The target is an anti-anti-sigma factor from Legionella.

Target sequence: MNSSSFIPAEHLLFTTVEAERKRLLDYCCSSTGKLLTIDLNKVSQCDSAGLAFLIEFKRLARIYNKQGKIKGITNAIFALAEFCGVDQILVEEHQE

Starting nanobody, numbered sequentially along the chain: EVQLVESGGGLVQAGGSLRLSCVASGIGADLNAAAWYRQPPGNERDWVATILRDNTFYADSVKGRFTVSRDNAKNTLYLQMNSLEPEDTATYYCWDIRRDIWGQGTLVTVSS

Co-folded model of the target and the binder:
Amino acid sequence: MNSSSFIPAEHLLFTTVEAERKRLLDYCCSSTGKLLTIDLNKVSQCDSAGLAFLIEFKRLARIYNKQGKIKGITNAIFALAEFCGVDQILVEEHQE
Amino acid sequence: EVQLVESGGGLVQAGGSLRLSCVASGIGADLNAAAWYRQPPGNERDWVATILRDNTFYADSVKGRFTVSRDNAKNTLYLQMNSLEPEDTATYYCWDIRRDIWGQGTLVTVSS
């Protein structure tokens, strides 16, 4: 919690992700390390828009040549990712 | 191997429309999880829209003006852009999220 992790709001939904995206961009711009981390421990709801947000995080990390790590992926989020065919990118470690 | 080729970009007047295409080719090609991104001149690549199976999501700046669709028979992703503004000027890229493959981009210039 006191590391340089991004902690999303409780809901990652169609109605909330745009504000979260702005906060994520600020986090990515201000980070000085080679590791960007999203901590999902406080997220209680995530729909397909929330999944798209997590995918964008992985893209941003790659663009900045950093490792993008997602912690606290629930079984529900992973099942949604598998359904959409994007589970691999959520758990994938960054490569050069 | 899967390759993506975007097309349909060009010069258009403000208020006009364009339809971009992204054709996926190769064995196993599909676009079930795909996205459109754009890179304005001198800026970073920015999210436009995402399609995950049957659900579509749009950045607030393009909602109501842009529409993503997919033709599975042709392995083609479309971006219909209406009511274009000069701020929409950018190179538009197609991303196959599952395979992590990008197209070469197609330039859209919107003049005032």
């Amino acid at each position: 919690m006191n590391s340089s992790s991004f902690i999303p709001a409780e809901h990652l939904l169609f109605t909330t992700v745009e504000a979260e995206r702005k906060r994520l961009l600020d986090y990515c711009c201000s980070s000085t390390g080679k590791l960007l981390t999203i901590d999902l421990n406080k997220v209680s709801q995530c729909d397909s828009a929330g999944l798209a947000f997590l995918i964008e995080f992985k893209r941003l990390a790659r663009i900045y040549n950093k490792q993008g790590k997602i912690k606290g992926i629930t079984n529900a989020i992973f099942a949604l990712a598998e359904f959409c065919g994007v589970d691999q990118i959520l758990v994938e470690e960054h490569q050069e | 191997e899967v390759q993506l080729v975007e097309s349909g970009g060009g010069l258009v007047q403000a208020g006009g429309s364009l339809r971009l295409s992204c054709v996926a080719s190769g064995i196993g090609a599909d676009l079930n999880a795909a996205a459109w991104y754009r890179q304005p001149p001198g800026n970073e690549r920015d999210w436009v829209a995402t399609i995950l199976r049957d659900n579509t999501f749009y950045a607030d700046s393009v909602k109501g003006r842009f529409t993503v669709s997919r033709d599975n028979a042709k392995n083609t992703l479309y971006l219909q852009m209406n009511s274009l503004e000069p701020e929409d000027t950018a190179t538009y890229y197609c991303w196959d999220i599952r395979r992590d493959i990008w197209g070469q981009g197609t330039l859209v210039t919107v003049s005032s």

Every structure here, and every verdict on whether a change helps or hurts binding, comes from computation rather than measurement.

## Trial 1

We change the binder's arginine 53 to serine in CDR2 and isoleucine 97 to valine in CDR3. Arg53 hydrogen-bonds to the backbone of target Phe83 and touches target Phe83 and Cys84, while Ile97 meets target Ile55 and Val86.

Predicted affinity is far lower, and no reliable complex emerges. Both side chains shorten and may fall out of reach, but we cannot separate their effects.

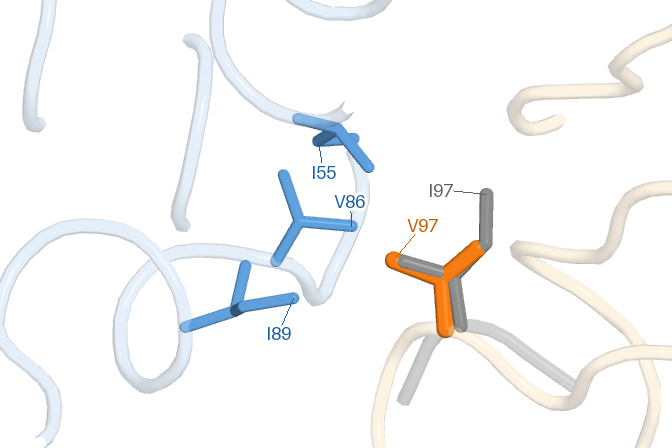
Isoleucine 97 to valine near target Ile55, Val86 and Ile89, with the old side chain gray, the new one orange and target residues blue. These views use one predicted model apiece and draw its polar contacts as dashes; the text follows the consensus of the predictions, so the two can differ.

## Trial 2

Back on the starting design, we change arginine 99 to lysine, at a CDR3 position with no lasting target contact.

This is predicted to impair binding, and the binder's placement becomes uncertain. The charge is preserved, and the contacts offer no explanation.

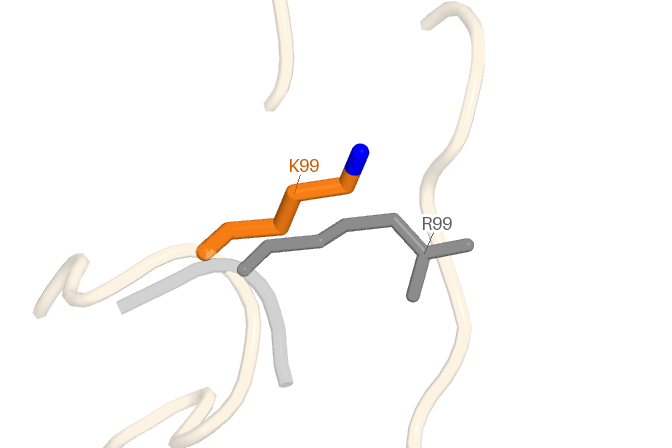
Arginine 99 to lysine, with no target residue near enough to draw.

## Trial 3

Now we pair arginine 99 to lysine with phenylalanine 57 to serine. In CDR2, Phe57 lies against target Phe14, Ser48 and Ala49.

The pair is predicted to improve binding and becomes the current lead. Ser57 only grazes the target, and Lys99 stays clear. Elsewhere, binder Tyr37 reaches target Glu56 and binder Arg98 hydrogen-bonds to the backbone of target Gly85. Since lysine alone was unfavorable, the serine probably drives the gain, perhaps by letting the binder settle differently.

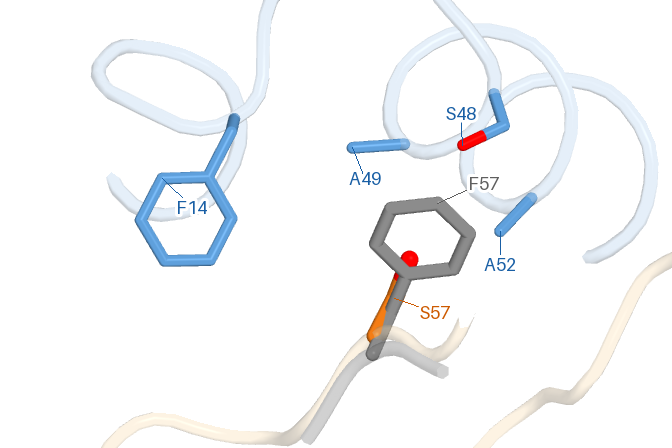
Phenylalanine 57 to serine beside target Phe14, Ser48, Ala49 and Ala52.

## Trial 4

Next comes threonine 50 to phenylalanine, in CDR2, where the threonine touches only target Ala52.

This design is predicted to bind much more tightly, so it takes over as the current lead. The ring spans target Ala52 and Ile55, and binder Trp47 also reaches that alanine. Alanine's small side chain leaves room on a helix surface, and the ring probably fills it, burying nonpolar area.

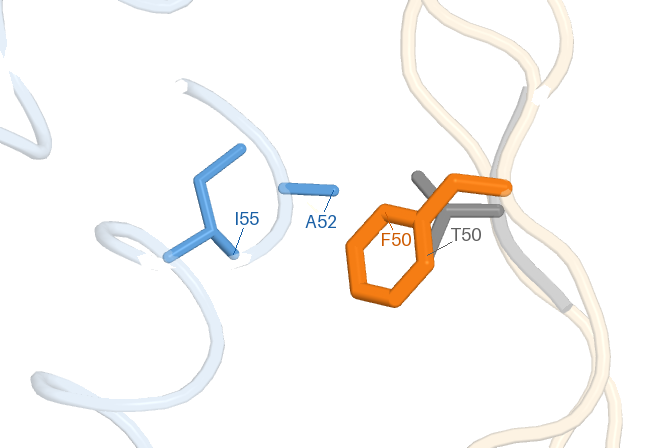
Threonine 50 to phenylalanine beside target Ala52 and Ile55.

## Trial 5

In CDR1, we try alanine 33 to leucine. The alanine just brushes target Cys84 and Val86.

Predicted affinity is lower. Leucine contacts target Gly85 and Val86, but binder Arg53 stops resting against target Phe83. The added bulk may displace neighboring contacts.

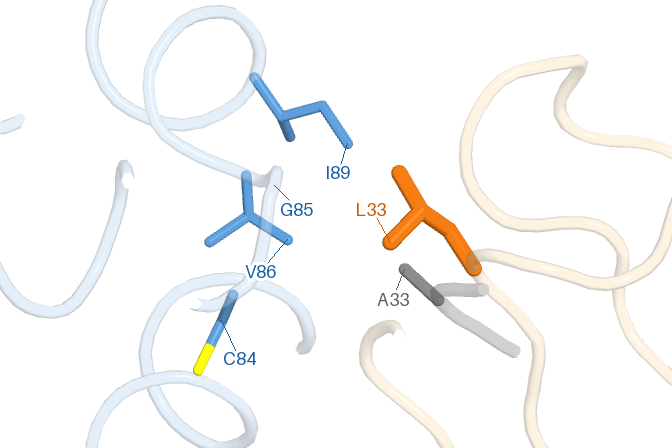
Alanine 33 to leucine near target Cys84, Gly85, Val86 and Ile89.

## Trial 6

Here we combine phenylalanine 50 to serine with serine 57 to aspartate. Phe50 covers target Ala52 and Ile55, and Ser57 touches target Ala49.

The combination is predicted to be severely damaging, leaving no dependable binding arrangement. Losing the ring is a plausible cause, and so is placing a negative charge near target Glu18.

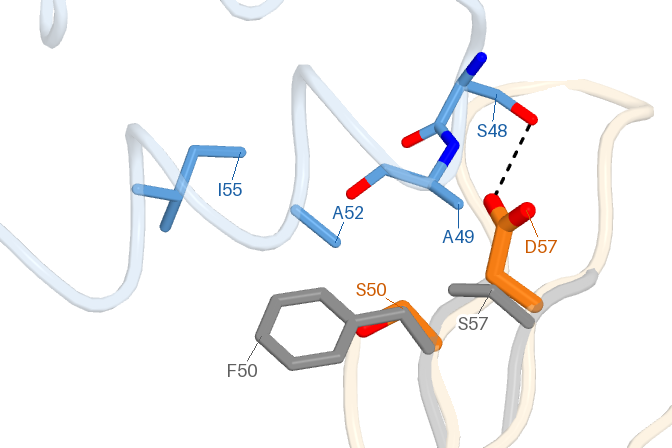
Serine 57 to aspartate and phenylalanine 50 to serine, with target Ser48, Ala49, Ala52 and Ile55.

## Trial 7

We change alanine 33 to histidine and, in CDR2, threonine 56 to glutamine. Ala33 lightly touches target Cys84 and Val86, and Thr56 skims target Ser48.

This variant is predicted to bind more weakly. His33 hydrogen-bonds to the backbone of target Cys84, while Gln56 remains peripheral. However, binder Leu52 loses target Leu51 and Cys84, and binder Arg53 again loses its packing with target Phe83. That suggests crowding at position 33, though the glutamine may contribute.

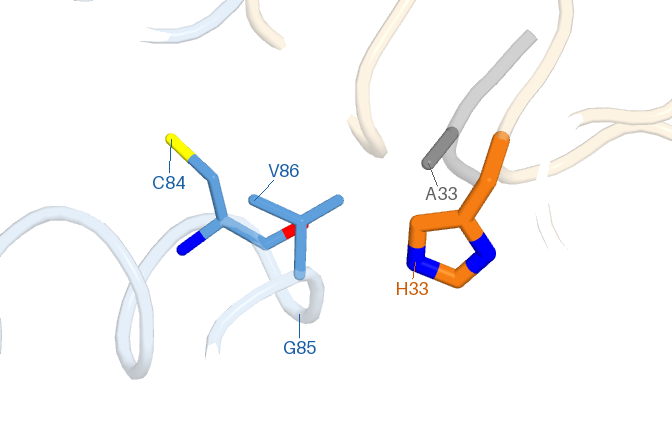
Alanine 33 to histidine beside target Cys84, Gly85 and Val86.

## Trial 8

The substitutions are phenylalanine 50 to tyrosine, over target Ala52 and Ile55, and arginine 53 to threonine, where the arginine holds the backbone of target Phe83.

Together they are predicted to impair binding. Tyr50 keeps both contacts, while Thr53 leaves target Phe83 and hydrogen-bonds to the backbone of target Cys84. The cost could lie in that exchange or in accommodating the tyrosine hydroxyl.

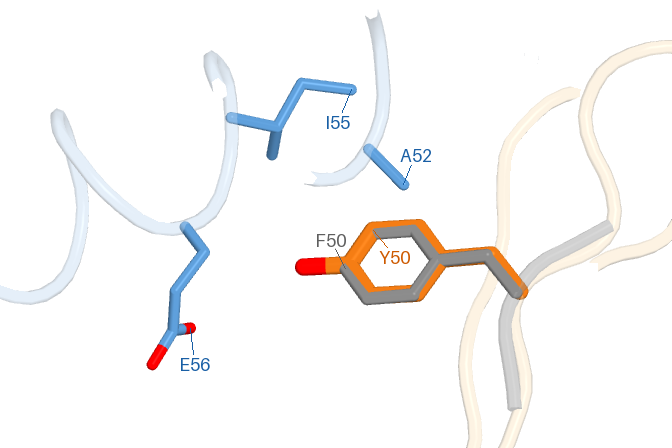
Phenylalanine 50 to tyrosine near target Ala52, Ile55 and Glu56.

## Trial 9

We take asparagine 32 to phenylalanine in CDR1, along with serine 57 to tyrosine. Asn32 grazes target Cys84 and Gly85, and Ser57 meets target Ala49.

Predicted affinity is higher, making this the current lead. Phe32 lies against target Cys84 and Gly85. Tyr57 covers target Val17 and Ala49 and hydrogen-bonds to target Glu18, which also gains hydrogen bonds from binder Trp47 and the backbone of binder Asp60. Tyrosine seems suited to this mix of nonpolar and acidic neighbors, although either substitution could supply the gain.

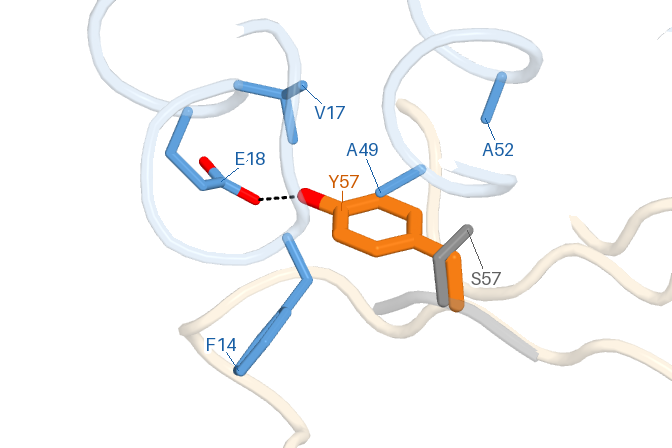
Serine 57 to tyrosine among target Phe14, Val17, Glu18, Ala49 and Ala52.

## Trial 10

Now we try phenylalanine 50 to asparagine and arginine 53 to lysine. The ring sits over target Ala52 and Ile55, and the arginine engages target Phe83.

The design is predicted to bind far more weakly, and its position is unresolved. Asparagine is probably a poor cover for a nonpolar patch, and lysine may not reproduce arginine's hydrogen bonding.

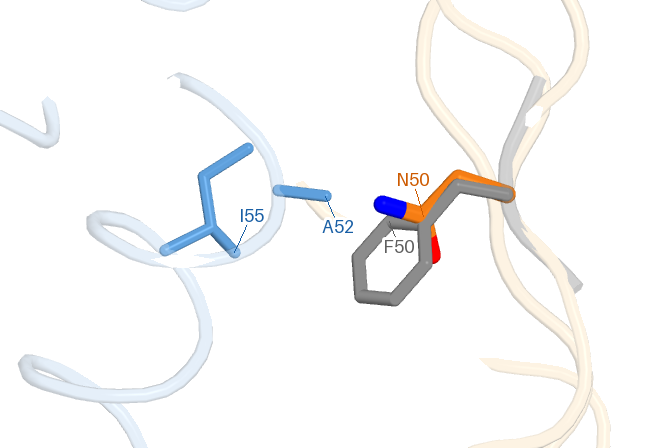
Phenylalanine 50 to asparagine, laid onto the earlier design's pose, with target Ala52 and Ile55.

## Trial 11

Within CDR2, we change phenylalanine 50 to threonine and asparagine 55 to tryptophan. Phe50 contacts target Ala52 and Ile55, while Asn55 touches target Ser48.

Predicted affinity is much lower. Trp55 reaches target Phe83 and Cys84, but Thr50 retains only target Ala52. Binder Asp46 loses its salt bridge to target Arg21, and binder Trp47 loses its contact with target Val17 and its hydrogen bond to target Glu18. The new contacts apparently cannot offset these losses.

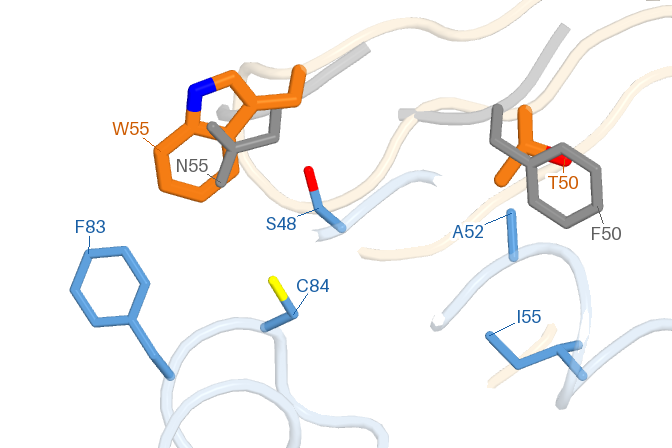
Asparagine 55 to tryptophan and phenylalanine 50 to threonine, with target Ser48, Ala52, Ile55, Phe83 and Cys84.

## Trial 12

We turn to phenylalanine 32 to methionine, where the ring rests against target Cys84 and Gly85.

The substitution is predicted to be tolerated, with binding about unchanged, and the current lead keeps Phe32. Methionine touches only target Gly85, whose backbone regains a hydrogen bond from binder Arg98. An aromatic ring seems optional here.

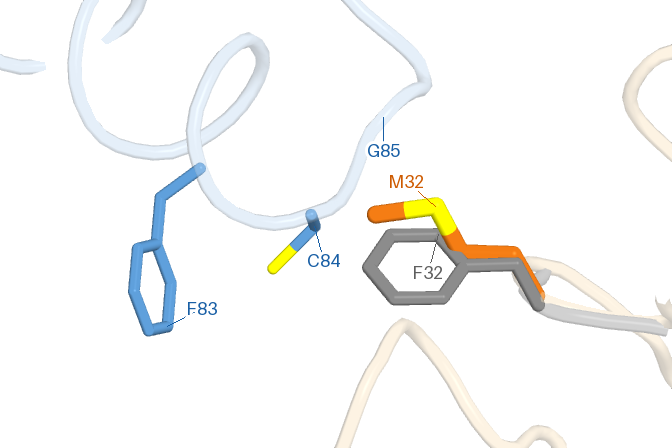
Phenylalanine 32 to methionine near target Phe83, Cys84 and Gly85.

## Trial 13

We pair phenylalanine 50 to threonine with tyrosine 57 to asparagine. Phe50 covers target Ala52 and Ile55, while Tyr57 meets target Val17, Glu18 and Ala49.

This is predicted to impair binding. Asn57 hydrogen-bonds to target Ser48 and Ala49 but no longer reaches target Val17 or Glu18. Binder Asp46 and Trp47 suffer the same losses as in trial 11, suggesting that the ring at position 50 helps seat these framework residues.

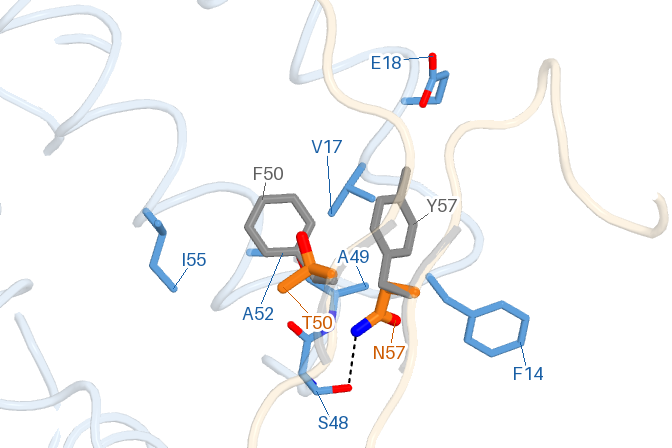
Tyrosine 57 to asparagine and phenylalanine 50 to threonine, with target Val17, Glu18, Ser48, Ala49, Ala52 and Ile55.

## Trial 14

In CDR3, we change arginine 98 to tryptophan. The arginine lies alongside target Gly85.

The substitution is predicted to be highly damaging, and no convincing complex forms. A rigid indole may not fit against this loop, although one lost contact hardly explains so large an effect.

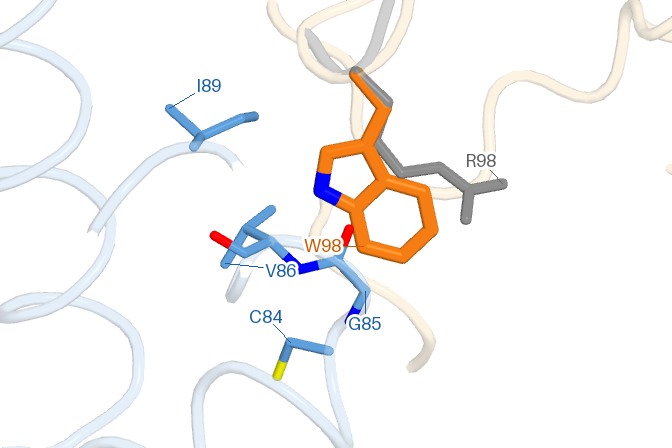
Arginine 98 to tryptophan, laid onto the earlier design's pose, with target Cys84, Gly85, Val86 and Ile89.

## Trial 15

Consider tyrosine 57 to leucine. The tyrosine touches target Val17 and Ala49 and hydrogen-bonds to target Glu18.

Predicted affinity is lower. Leucine keeps only target Ala49, which suggests that tyrosine's reach and hydroxyl offer more than hydrophobicity alone.

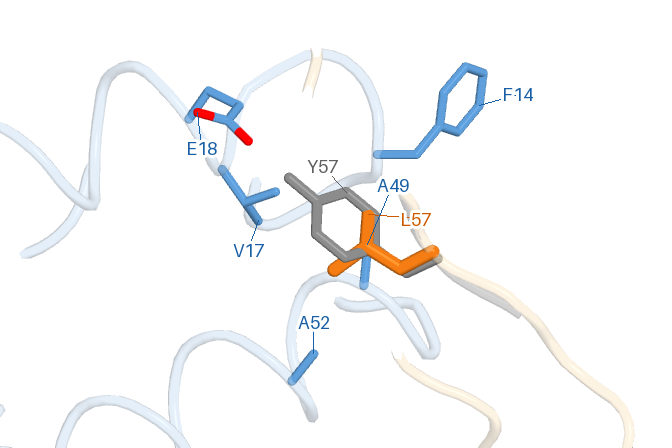
Tyrosine 57 to leucine among target Phe14, Val17, Glu18, Ala49 and Ala52.

## Trial 16

We combine leucine 52 to asparagine, in CDR2, with tyrosine 57 to phenylalanine. Leu52 nestles against target Leu51, Ile55 and Cys84, and Tyr57 hydrogen-bonds to target Glu18.

The pair is predicted to impair binding greatly, with no trustworthy placement. One substitution brings an amide into a nonpolar cluster and the other removes a hydrogen-bond donor, so either could be responsible.

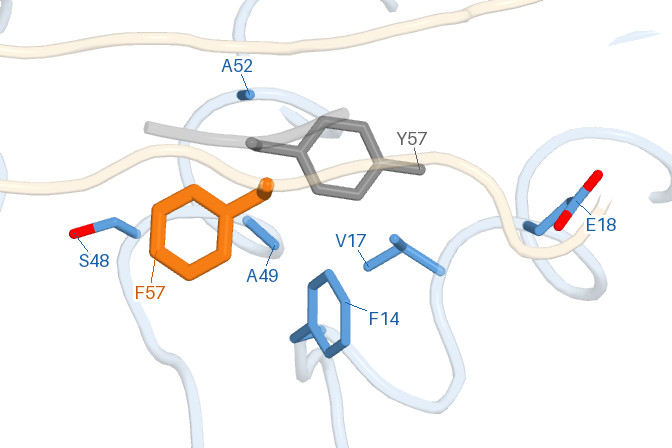
Tyrosine 57 to phenylalanine, with target Val17, Glu18, Ser48 and Ala49.

## Trial 17

We change tryptophan 95 to phenylalanine in CDR3, where the indole lies against target Ile55 and Arg59.

This design is predicted to bind more weakly. Phe95 makes no persistent contact, probably because the smaller ring cannot span the gap.

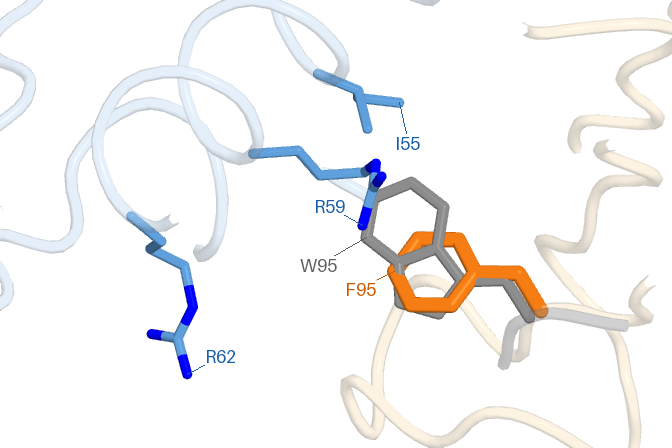
Tryptophan 95 to phenylalanine near target Ile55, Arg59 and Arg62.

## What this target wants

The best design comes from trial 9 and is predicted to bind far more tightly than the start. It carries asparagine 32 to phenylalanine, threonine 50 to phenylalanine, phenylalanine 57 to tyrosine and arginine 99 to lysine.

Final sequence: EVQLVESGGGLVQAGGSLRLSCVASGIGADLFAAAWYRQPPGNERDWVAFILRDNTYYADSVKGRFTVSRDNAKNTLYLQMNSLEPEDTATYYCWDIRKDIWGQGTLVTVSS

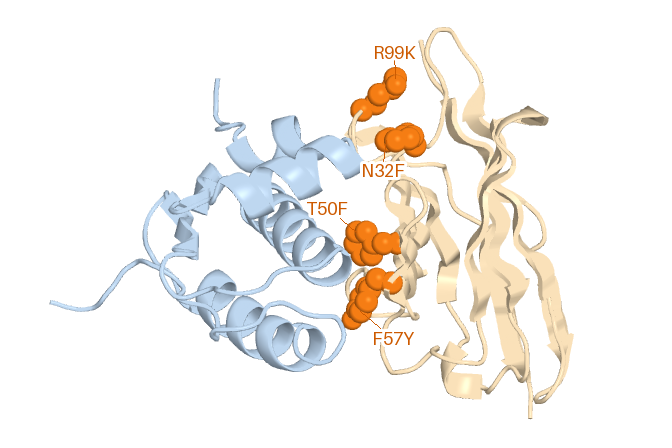
The final complex, with the target pale blue, the binder pale orange and side chains that differ from the start as orange spheres.

Above all, the predictions favor nonpolar coverage of target Ala52 and Ile55. Binder Phe50 has the clearest support, and Trp95 outperforms a smaller ring. Binder Leu52 and Ile97 also touch that isoleucine, though neither was changed alone.

At binder position 57, they favor tyrosine, which joins Trp47 in hydrogen-bonding to target Glu18. Along target residues 83 to 85, they favor keeping binder Arg98, a small Ala33 and probably Arg53, with phenylalanine or methionine at 32. The modelled salt bridges from binder Asp46 and Asp100 to target Arg21 and Arg62 remain untested directly.

They disfavor small or polar residues at binder position 50 and added bulk at 33 or 98, where a new local contact may cost more than it brings.